Side-chain changes in a nanobody designed against a Rhodococcus GDSL-like lipase

The target was a GDSL-like lipase/acylhydrolase family protein from an unclassified Rhodococcus, possibly a single domain of it.

Target sequence: MRSLIQLEALSADTDLVTVTIGANDINLVTTAPCCLNPLPERYGTSCADAFTAGGVDQQRPLVDQVAPQWGTALDEIRAHAPNAEIVVVGYGTYTPPGGCPDRQPMWPRGADYLQNVIDSVDDAMAAQARSRAMAFVDIRTVTSGHDICADVSRAHYAGVVPAESAVPLHPTALGMQAIGAYVAEQIR

Starting nanobody, numbered sequentially along the chain: QVQLVESGGGSVQAGGSLRLSCAASGNISNFAVIGWFRQGPGKEREGVASIQRLLREIYYTDSVKGRFTISQDNAKNTIYLQMNSLKPEDTAMYFCAGIYSSYNDDGELLLRWYWGRGTQVTVSS

Computed backbone of the complex, before any changes:
């Protein structure tokens, strides 16, 4: 989500804009808590099953519905910074295939579902950027292996456990450094 | 900060019943997942029963299914564990715990574990 204040900071003198948008628009913030479960997967439904009940994925259509609004936001950025290079930075790899249920309280299929939703956001954002001749930087490779299941000393994203060190499911200090370096490299 | 306080533990003969309560100082509806864990003598802590509140799903470990019932009372900000047909192997320290979800001023999701101090359940033969 962006605010009017953010657009007012842009001008014809702006040479570069890097931007990441979209997570709040697709209920990602509400989807992740639905995938938390501290017990072994034995009884009940995973969030994957709940969100795909009846054979229809409930989250992918939301991404498709909202993606044009991301395009409109990019157009507004270009209008306020007409001489800038605009670079869209995607979301990264938050969980490995199968998650790590012994370390983070998500069942394997729920972790896969959540990451698939994030990947769908990245793909849709990339399409919106490319249709506007704007660069898209895919950070999934630089964050792969440094997800919420990685050792805390090497993780680029904070997990739910331990809960006290960072905002869960947000980049760690190490992650911010690695992502920032990667984006800078990709822009030239 | 949110606190979870267990009560209702005690000693009971095999075949008996106990009802554990877990009172929350914060709004219990903000827990994405809340439930009961236990740790028996010389054993690792294990999950017993939980409520996934957002999906409205209840889960039990195999050893207690059919004997234990988890429930909640939002008005009293409390969850319960009704334990029937108790066995000596149910002897453990029982903990209430859950993952609390909230939002900061920037709209970011905050997730945090909270654990109670536990209440002892002892089942004699």
């Amino acid at each position: 989500m962006r605010s009017l204040i953010q657009l007012e900071a842009l001008s014809a003198d702006t040479d570069l804009v890097t931007v990441t948008i979209g997570a709040n628009d697709i209920n990602l913030v509400t989807t992740a808590p639905c995938c938390l479960n501290p017990l072994p997967e034995r009884y009940g439904t995973s969030c994957a099953d709940a969100f795909t009940a009846g054979g229809v994925d409930q989250q992918r259509p939301l991404v498709d519905q909202v993606a044009p609004q991301w395009g409109t936001a990019l157009d507004e950025i270009r209008a306020h910074a007409p001489n800038a290079e605009i670079v869209v930075v995607g979301y990264g790899t938050y969980t490995p295939p199968g998650g790590c249920p012994d370390r983070q309280p998500m069942w394997p299929r729920g972790a896969d579902y959540l990451q698939n939703v994030i990947d769908s956001v990245d793909d849709a954002m990339a399409a919106q950027a490319r249709s506007r001749a704007m660069a898209f930087v895919d950070i999934r490779t630089v964050t792969s292996g440094h997800d919420i299941c990685a050792d805390v000393s090497r993780a680029h994203y904070a997990g739910v456990v331990p809960a006290e060190s960072a905002v869960p499911l947000h980049p760690t200090a190490l992650g911010m450094q690695a992502i920032g370096a990667y984006v800078a490299e990709q822009i030239r | 900060q949110v606190q979870l306080v267990e009560s209702g533990g005690g000693s009971v003969q095999a075949g008996g019943s106990l009802r554990l309560s877990c009172a929350a100082s914060g709004n219990i509806s903000n827990f994405a997942v809340i439930g009961w864990f236990r740790q028996g003598p010389g054993k690792e802590r294990e999950g017993v029963a939980s409520i996934q509140r957002l999906l409205r799903e209840i889960y039990y470990t195999d050893s207690v299914k059919g004997r234990f019932t988890i429930s909640q009372d939002n008005a009293k900000n409390t969850i319960y564990l009704q334990m029937n047909s108790l066995k000596p192997e149910d002897t453990a320290m029982y903990f209430c715990a859950g993952i609390y979800s909230s939002y900061n001023d920037d709209g970011e999701l905050l997730l945090r574990w909270y654990w109670g101090r536990g209440t002892q359940v002892t089942v004699s033969s």

All structures and effects on binding described here are estimates from a structure prediction model, and none was measured.

The first design carried L111→R in the binder's CDR3, which seemed to strongly disfavor complex formation relative to the starting nanobody. L111 had rested against target L36, V160 and P168, whereas the arginine variant could not be placed reliably on the target. This nonpolar patch probably offered nothing to compensate for burying a charge.

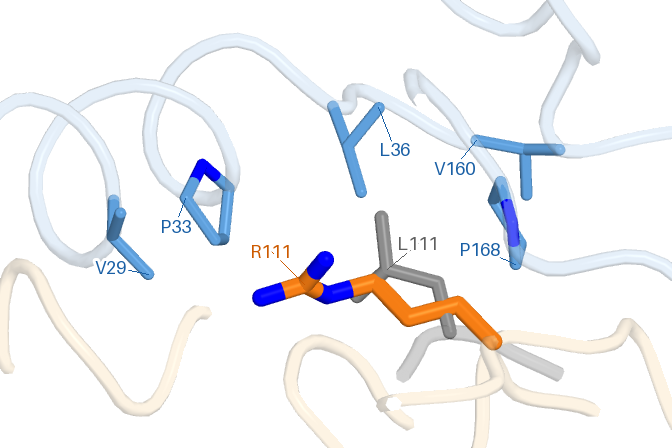
L111→R beside target L36, V160 and P168, with the old side chain in gray, the new one in orange and target residues in blue. These views use one predicted model apiece and draw its polar contacts as dashes; the discussion ignores those that don't recur across predictions.

With L55→Y in CDR2, predicted binding was much poorer. The leucine had fitted against target C34, C47 and A50, and no dependable binding geometry emerged with tyrosine. A surface made of such small residues may suit a compact aliphatic side chain better than a long, rigid phenol.

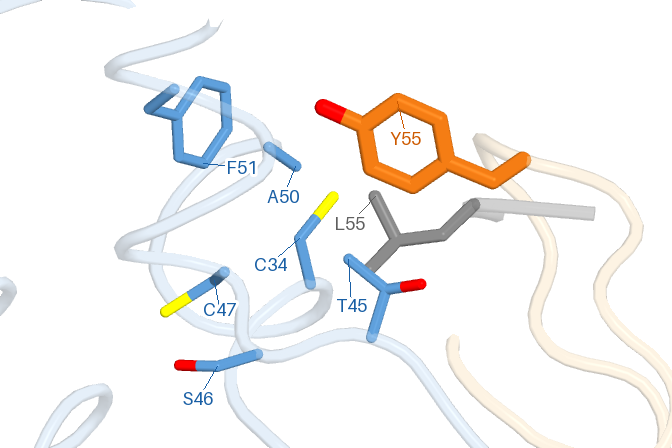
L55→Y with target C34, C47 and A50.

The CDR2 change I58→T was classed as affinity-enhancing in the prediction, and this design became the parent for subsequent changes. Neither side chain made a persistent contact with the target. In the binder's CDR3, I99 shifted from target V160 to V161 and E108 came to lie against target V167, but these distant adjustments did not clearly explain the gain.

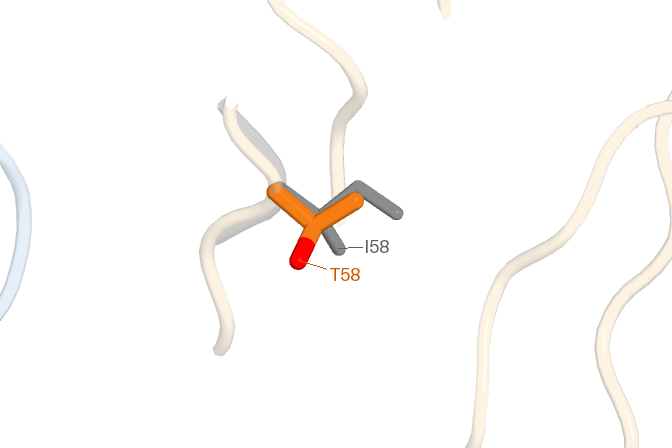
I58→T, with no target residue near enough to be drawn.

The model indicated that A32→V in CDR1 left the interface about as strong as the parent's. Alanine had only grazed target P33 and L36, while the larger valine packed against P33, and binder T61 gained contact with target Y43. However, binder D62 lost a hydrogen bond to Y43, and binder I99 and L111 drew away from target P105 and L36, respectively. Gains and losses may have cancelled, and the parent was retained.

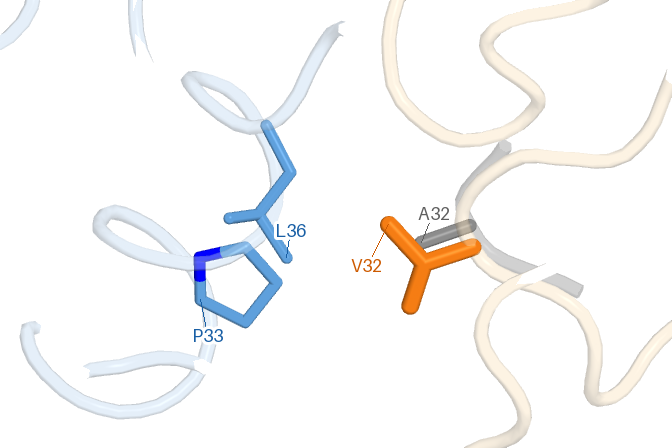
A32→V with target P33 and L36.

For S50→N in CDR2, computed binding was essentially flat. Serine had scarcely reached target L39, whereas the longer asparagine formed a hydrogen bond with target N37. The bond between binder D62 and target Y43 again disappeared, perhaps offsetting the new one, and the change was not adopted at this stage.

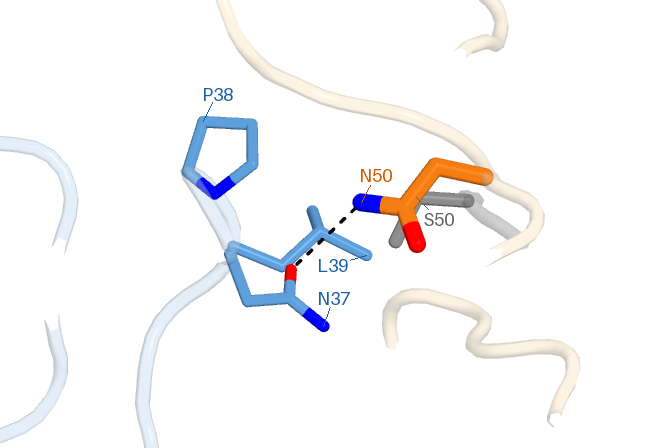
S50→N with target N37, P38 and L39.

With L54→I/E57→Q/W113→L, spanning CDR2 and CDR3, the binder was expected to grip the target far more loosely than the parent did, and its placement became uncertain. Binder L54 had covered target P33 and C34, E57 had only brushed target T45, and W113 had lain across target P38, P105 and V161. Losing the broad indole ring or moving the branch point at position 54 could each have spoiled the packing, but their effects could not be separated.

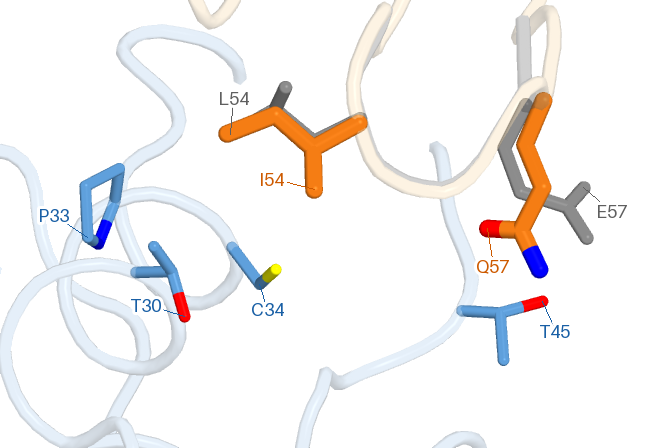
L54→I and E57→Q with target P33, C34 and T45.

Relative to the parent, E57→D/Y59→F/L109→F, also in CDR2 and CDR3, appeared to make complex formation much less favorable. Binder Y59 had packed against target G44 and W107 and hydrogen-bonded to the T45 backbone, L109 had met target V29 and P33, and E57 had been marginal. The changes removed a hydroxyl, enlarged a packing residue and shortened an acidic one. Without a credible model of the complex, none could be singled out.

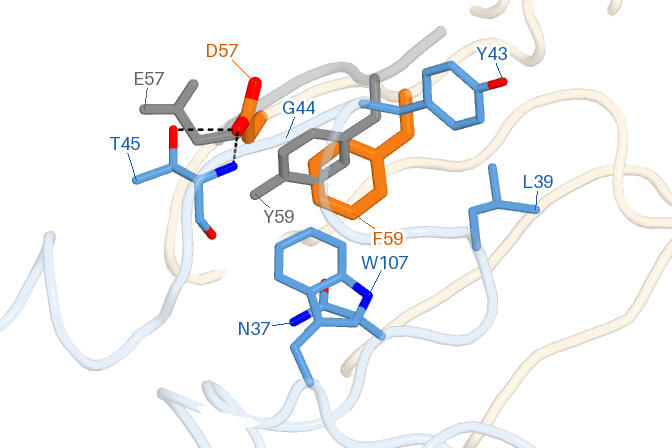
Y59→F and E57→D with target G44, T45 and W107.

When Q52→G was made in CDR2, binding was judged likely to be far poorer. The glutamine had hydrogen-bonded to the backbone of target P33, C34 and L36 while also packing against C34. Glycine has no side chain to supply these bonds, which plausibly explains why the variant found no well-defined position on the target.

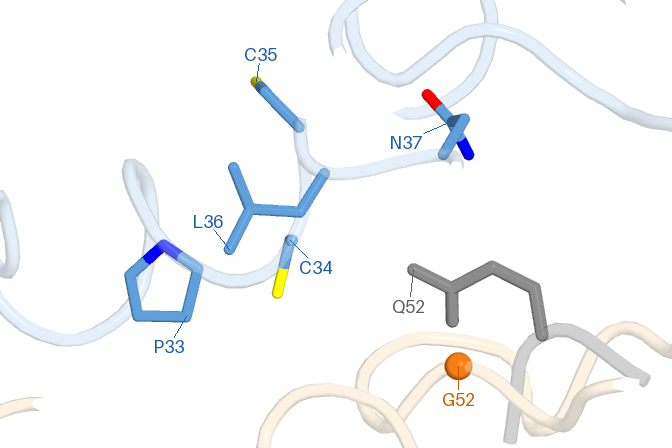
Q52→G with target P33, C34 and L36.

At the same position, Q52→H was predicted to be strongly affinity-reducing, and it too gave no reliable complex. Histidine can donate and accept hydrogen bonds, but its ring holds the polar atoms in a different, more rigid arrangement. The target backbone here therefore seemed to need the reach and geometry of the glutamine amide, beyond polarity alone.

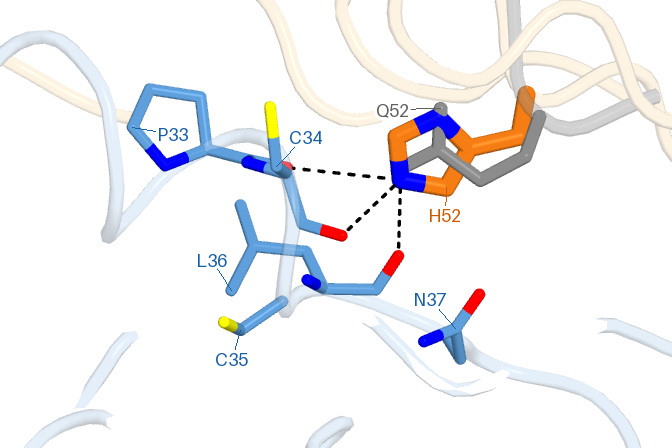
Q52→H with target P33, C34 and L36.

According to the model, A32→V/S50→N/E57→Q strengthened the interface, and all three changes were carried forward alongside T58. Binder V32 packed against target P33 and N50 bonded to target N37, as each had done alone, while Q57 remained as peripheral to target T45 as the glutamate had been. Binder T61 gained target Y43, D62 lost its hydrogen bond to that residue, and L111 left target L36. Since the first two changes had been neutral singly, the benefit may have come from combining them or from removing the charge at position 57, which was not tested alone.

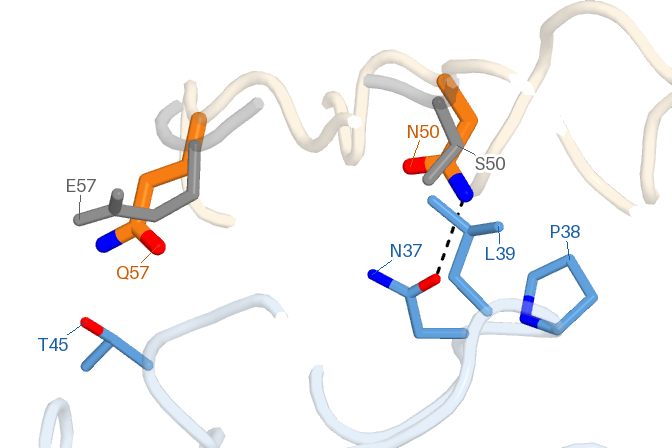
S50→N and E57→Q with target N37, L39 and T45.

For Y59→R in CDR2, computed binding was sharply down from the new parent. Arginine formed a hydrogen bond with target N37, but gave up the tyrosine's packing against target G44 and W107 and its bond to the T45 backbone. A flexible, charged side chain was apparently a poor substitute for nonpolar surface beside the target's tryptophan.

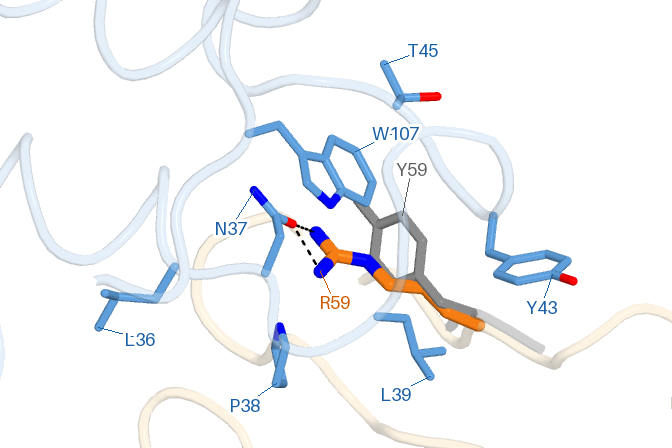
Y59→R with target N37, T45 and W107.

With R112→I in CDR3, the binder was predicted to hold the target more loosely than the parent did. Both side chains made only glancing contact with target V161, so the contacts did not account for the decline. An indirect effect on the loop, between the packing residues L111 and W113, was one possibility.

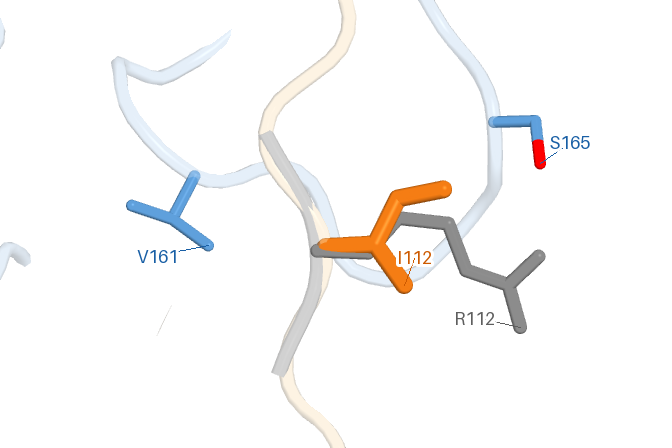
R112→I with target V161 and S165.

The CDR3 change L109→M seemed to leave complex formation unaffected in the model. Methionine lay against target V29 just as leucine had, suggesting that either flexible hydrophobic residue could serve there. The parent kept its leucine.

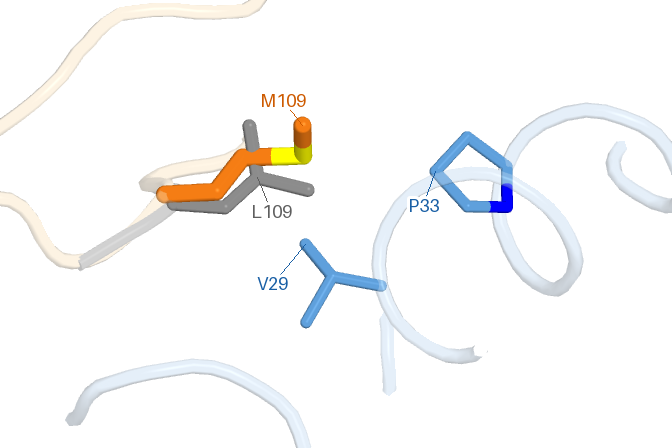
L109→M with target V29 and P33.

If V32→H was introduced in CDR1, expected binding became much poorer. Valine had packed against target P33, and with histidine the model no longer settled on a trustworthy complex. Given that alanine and valine were both tolerated, the imidazole was probably too bulky or too polar for this spot.

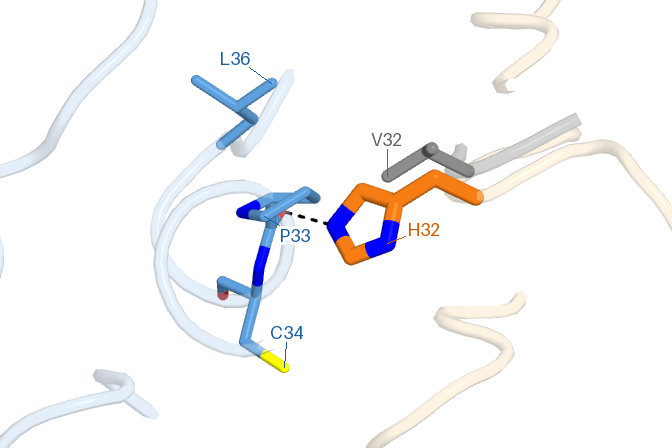
V32→H with target P33, C34 and L36.

The combination Q52→Y/E108→K/R112→V, in CDR2 and CDR3, was computed to be severely affinity-reducing and could not be positioned with confidence. It replaced the glutamine that bonded to the target backbone, reversed the charge of a glutamate that had packed on target V167 and hydrogen-bonded to H170, and removed an arginine that just reached target V161. Single changes at binder positions 52 and 112 had already been unfavorable, so the contribution of the charge reversal remained unknown.

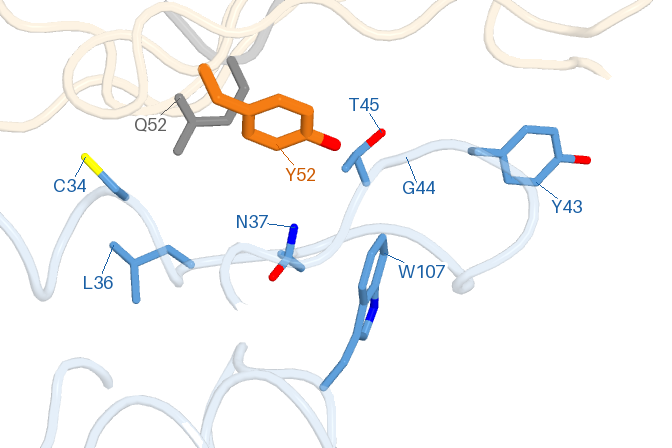
Q52→Y with target C34, L36 and N37.

The model indicated that Y59→I in CDR2 strengthened the interface, and the change was kept. Isoleucine gave up the tyrosine's contacts with target G44 and T45, but maintained packing against W107 and added L39 and Y43. Binder Q57 meanwhile took over, packing on G44 and T45 and hydrogen-bonding to the T45 backbone, while binder Q52 lost its packing on target C34 but kept its backbone bonds. The smaller hydrophobic residue may thus have filled the nonpolar site while making room for Q57. Together with the arginine result, this suggested that position 59 needed hydrophobic packing more than a hydrogen bond of its own.

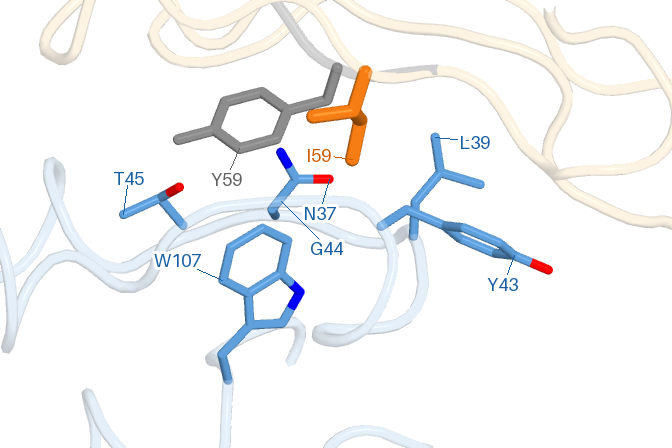
Y59→I with target L39, Y43, G44, T45 and W107.

The best design overall therefore carried A32→V/S50→N/E57→Q/I58→T/Y59→I. It was predicted to bind far better than the starting nanobody, with a confidently modelled interface.

Final sequence: QVQLVESGGGSVQAGGSLRLSCAASGNISNFVVIGWFRQGPGKEREGVANIQRLLRQTIYTDSVKGRFTISQDNAKNTIYLQMNSLKPEDTAMYFCAGIYSSYNDDGELLLRWYWGRGTQVTVSS

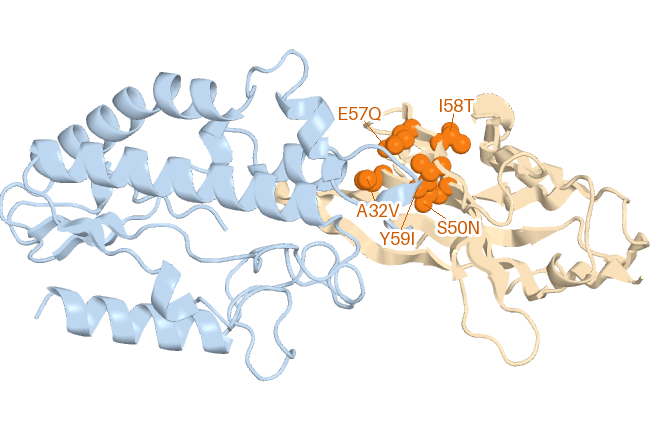
The whole final complex, with the target in pale blue, the binder in pale orange and side chains that differ from the start as orange spheres.

Taken together, the predictions favored a largely hydrophobic binding surface with a few well-placed neutral amides. In CDR2, they favored glutamine at 52 for the backbone of target P33, C34 and L36, leucine at 55 against target C34 and C47, and isoleucine at 59 against target L39, Y43 and W107. N50 and Q57 supplied hydrogen bonds to target N37 and the T45 backbone, although they appeared only in combination in improved designs. Threonine was preferred to isoleucine at 58, and arginine to isoleucine at 112, for reasons the contacts did not reveal.

The modelled interface also called for a small nonpolar residue at binder position 32 beside target P33, leucine or methionine at 109 against target V29, and leucine at 111 against target V160, V161 and P168. Binder L54, I99 and W113 provided further packing but were not tested individually. The predictions argued against arginine at the hydrophobic positions 59 and 111, against tyrosine at 55 or histidine at 32, and against replacing Q52.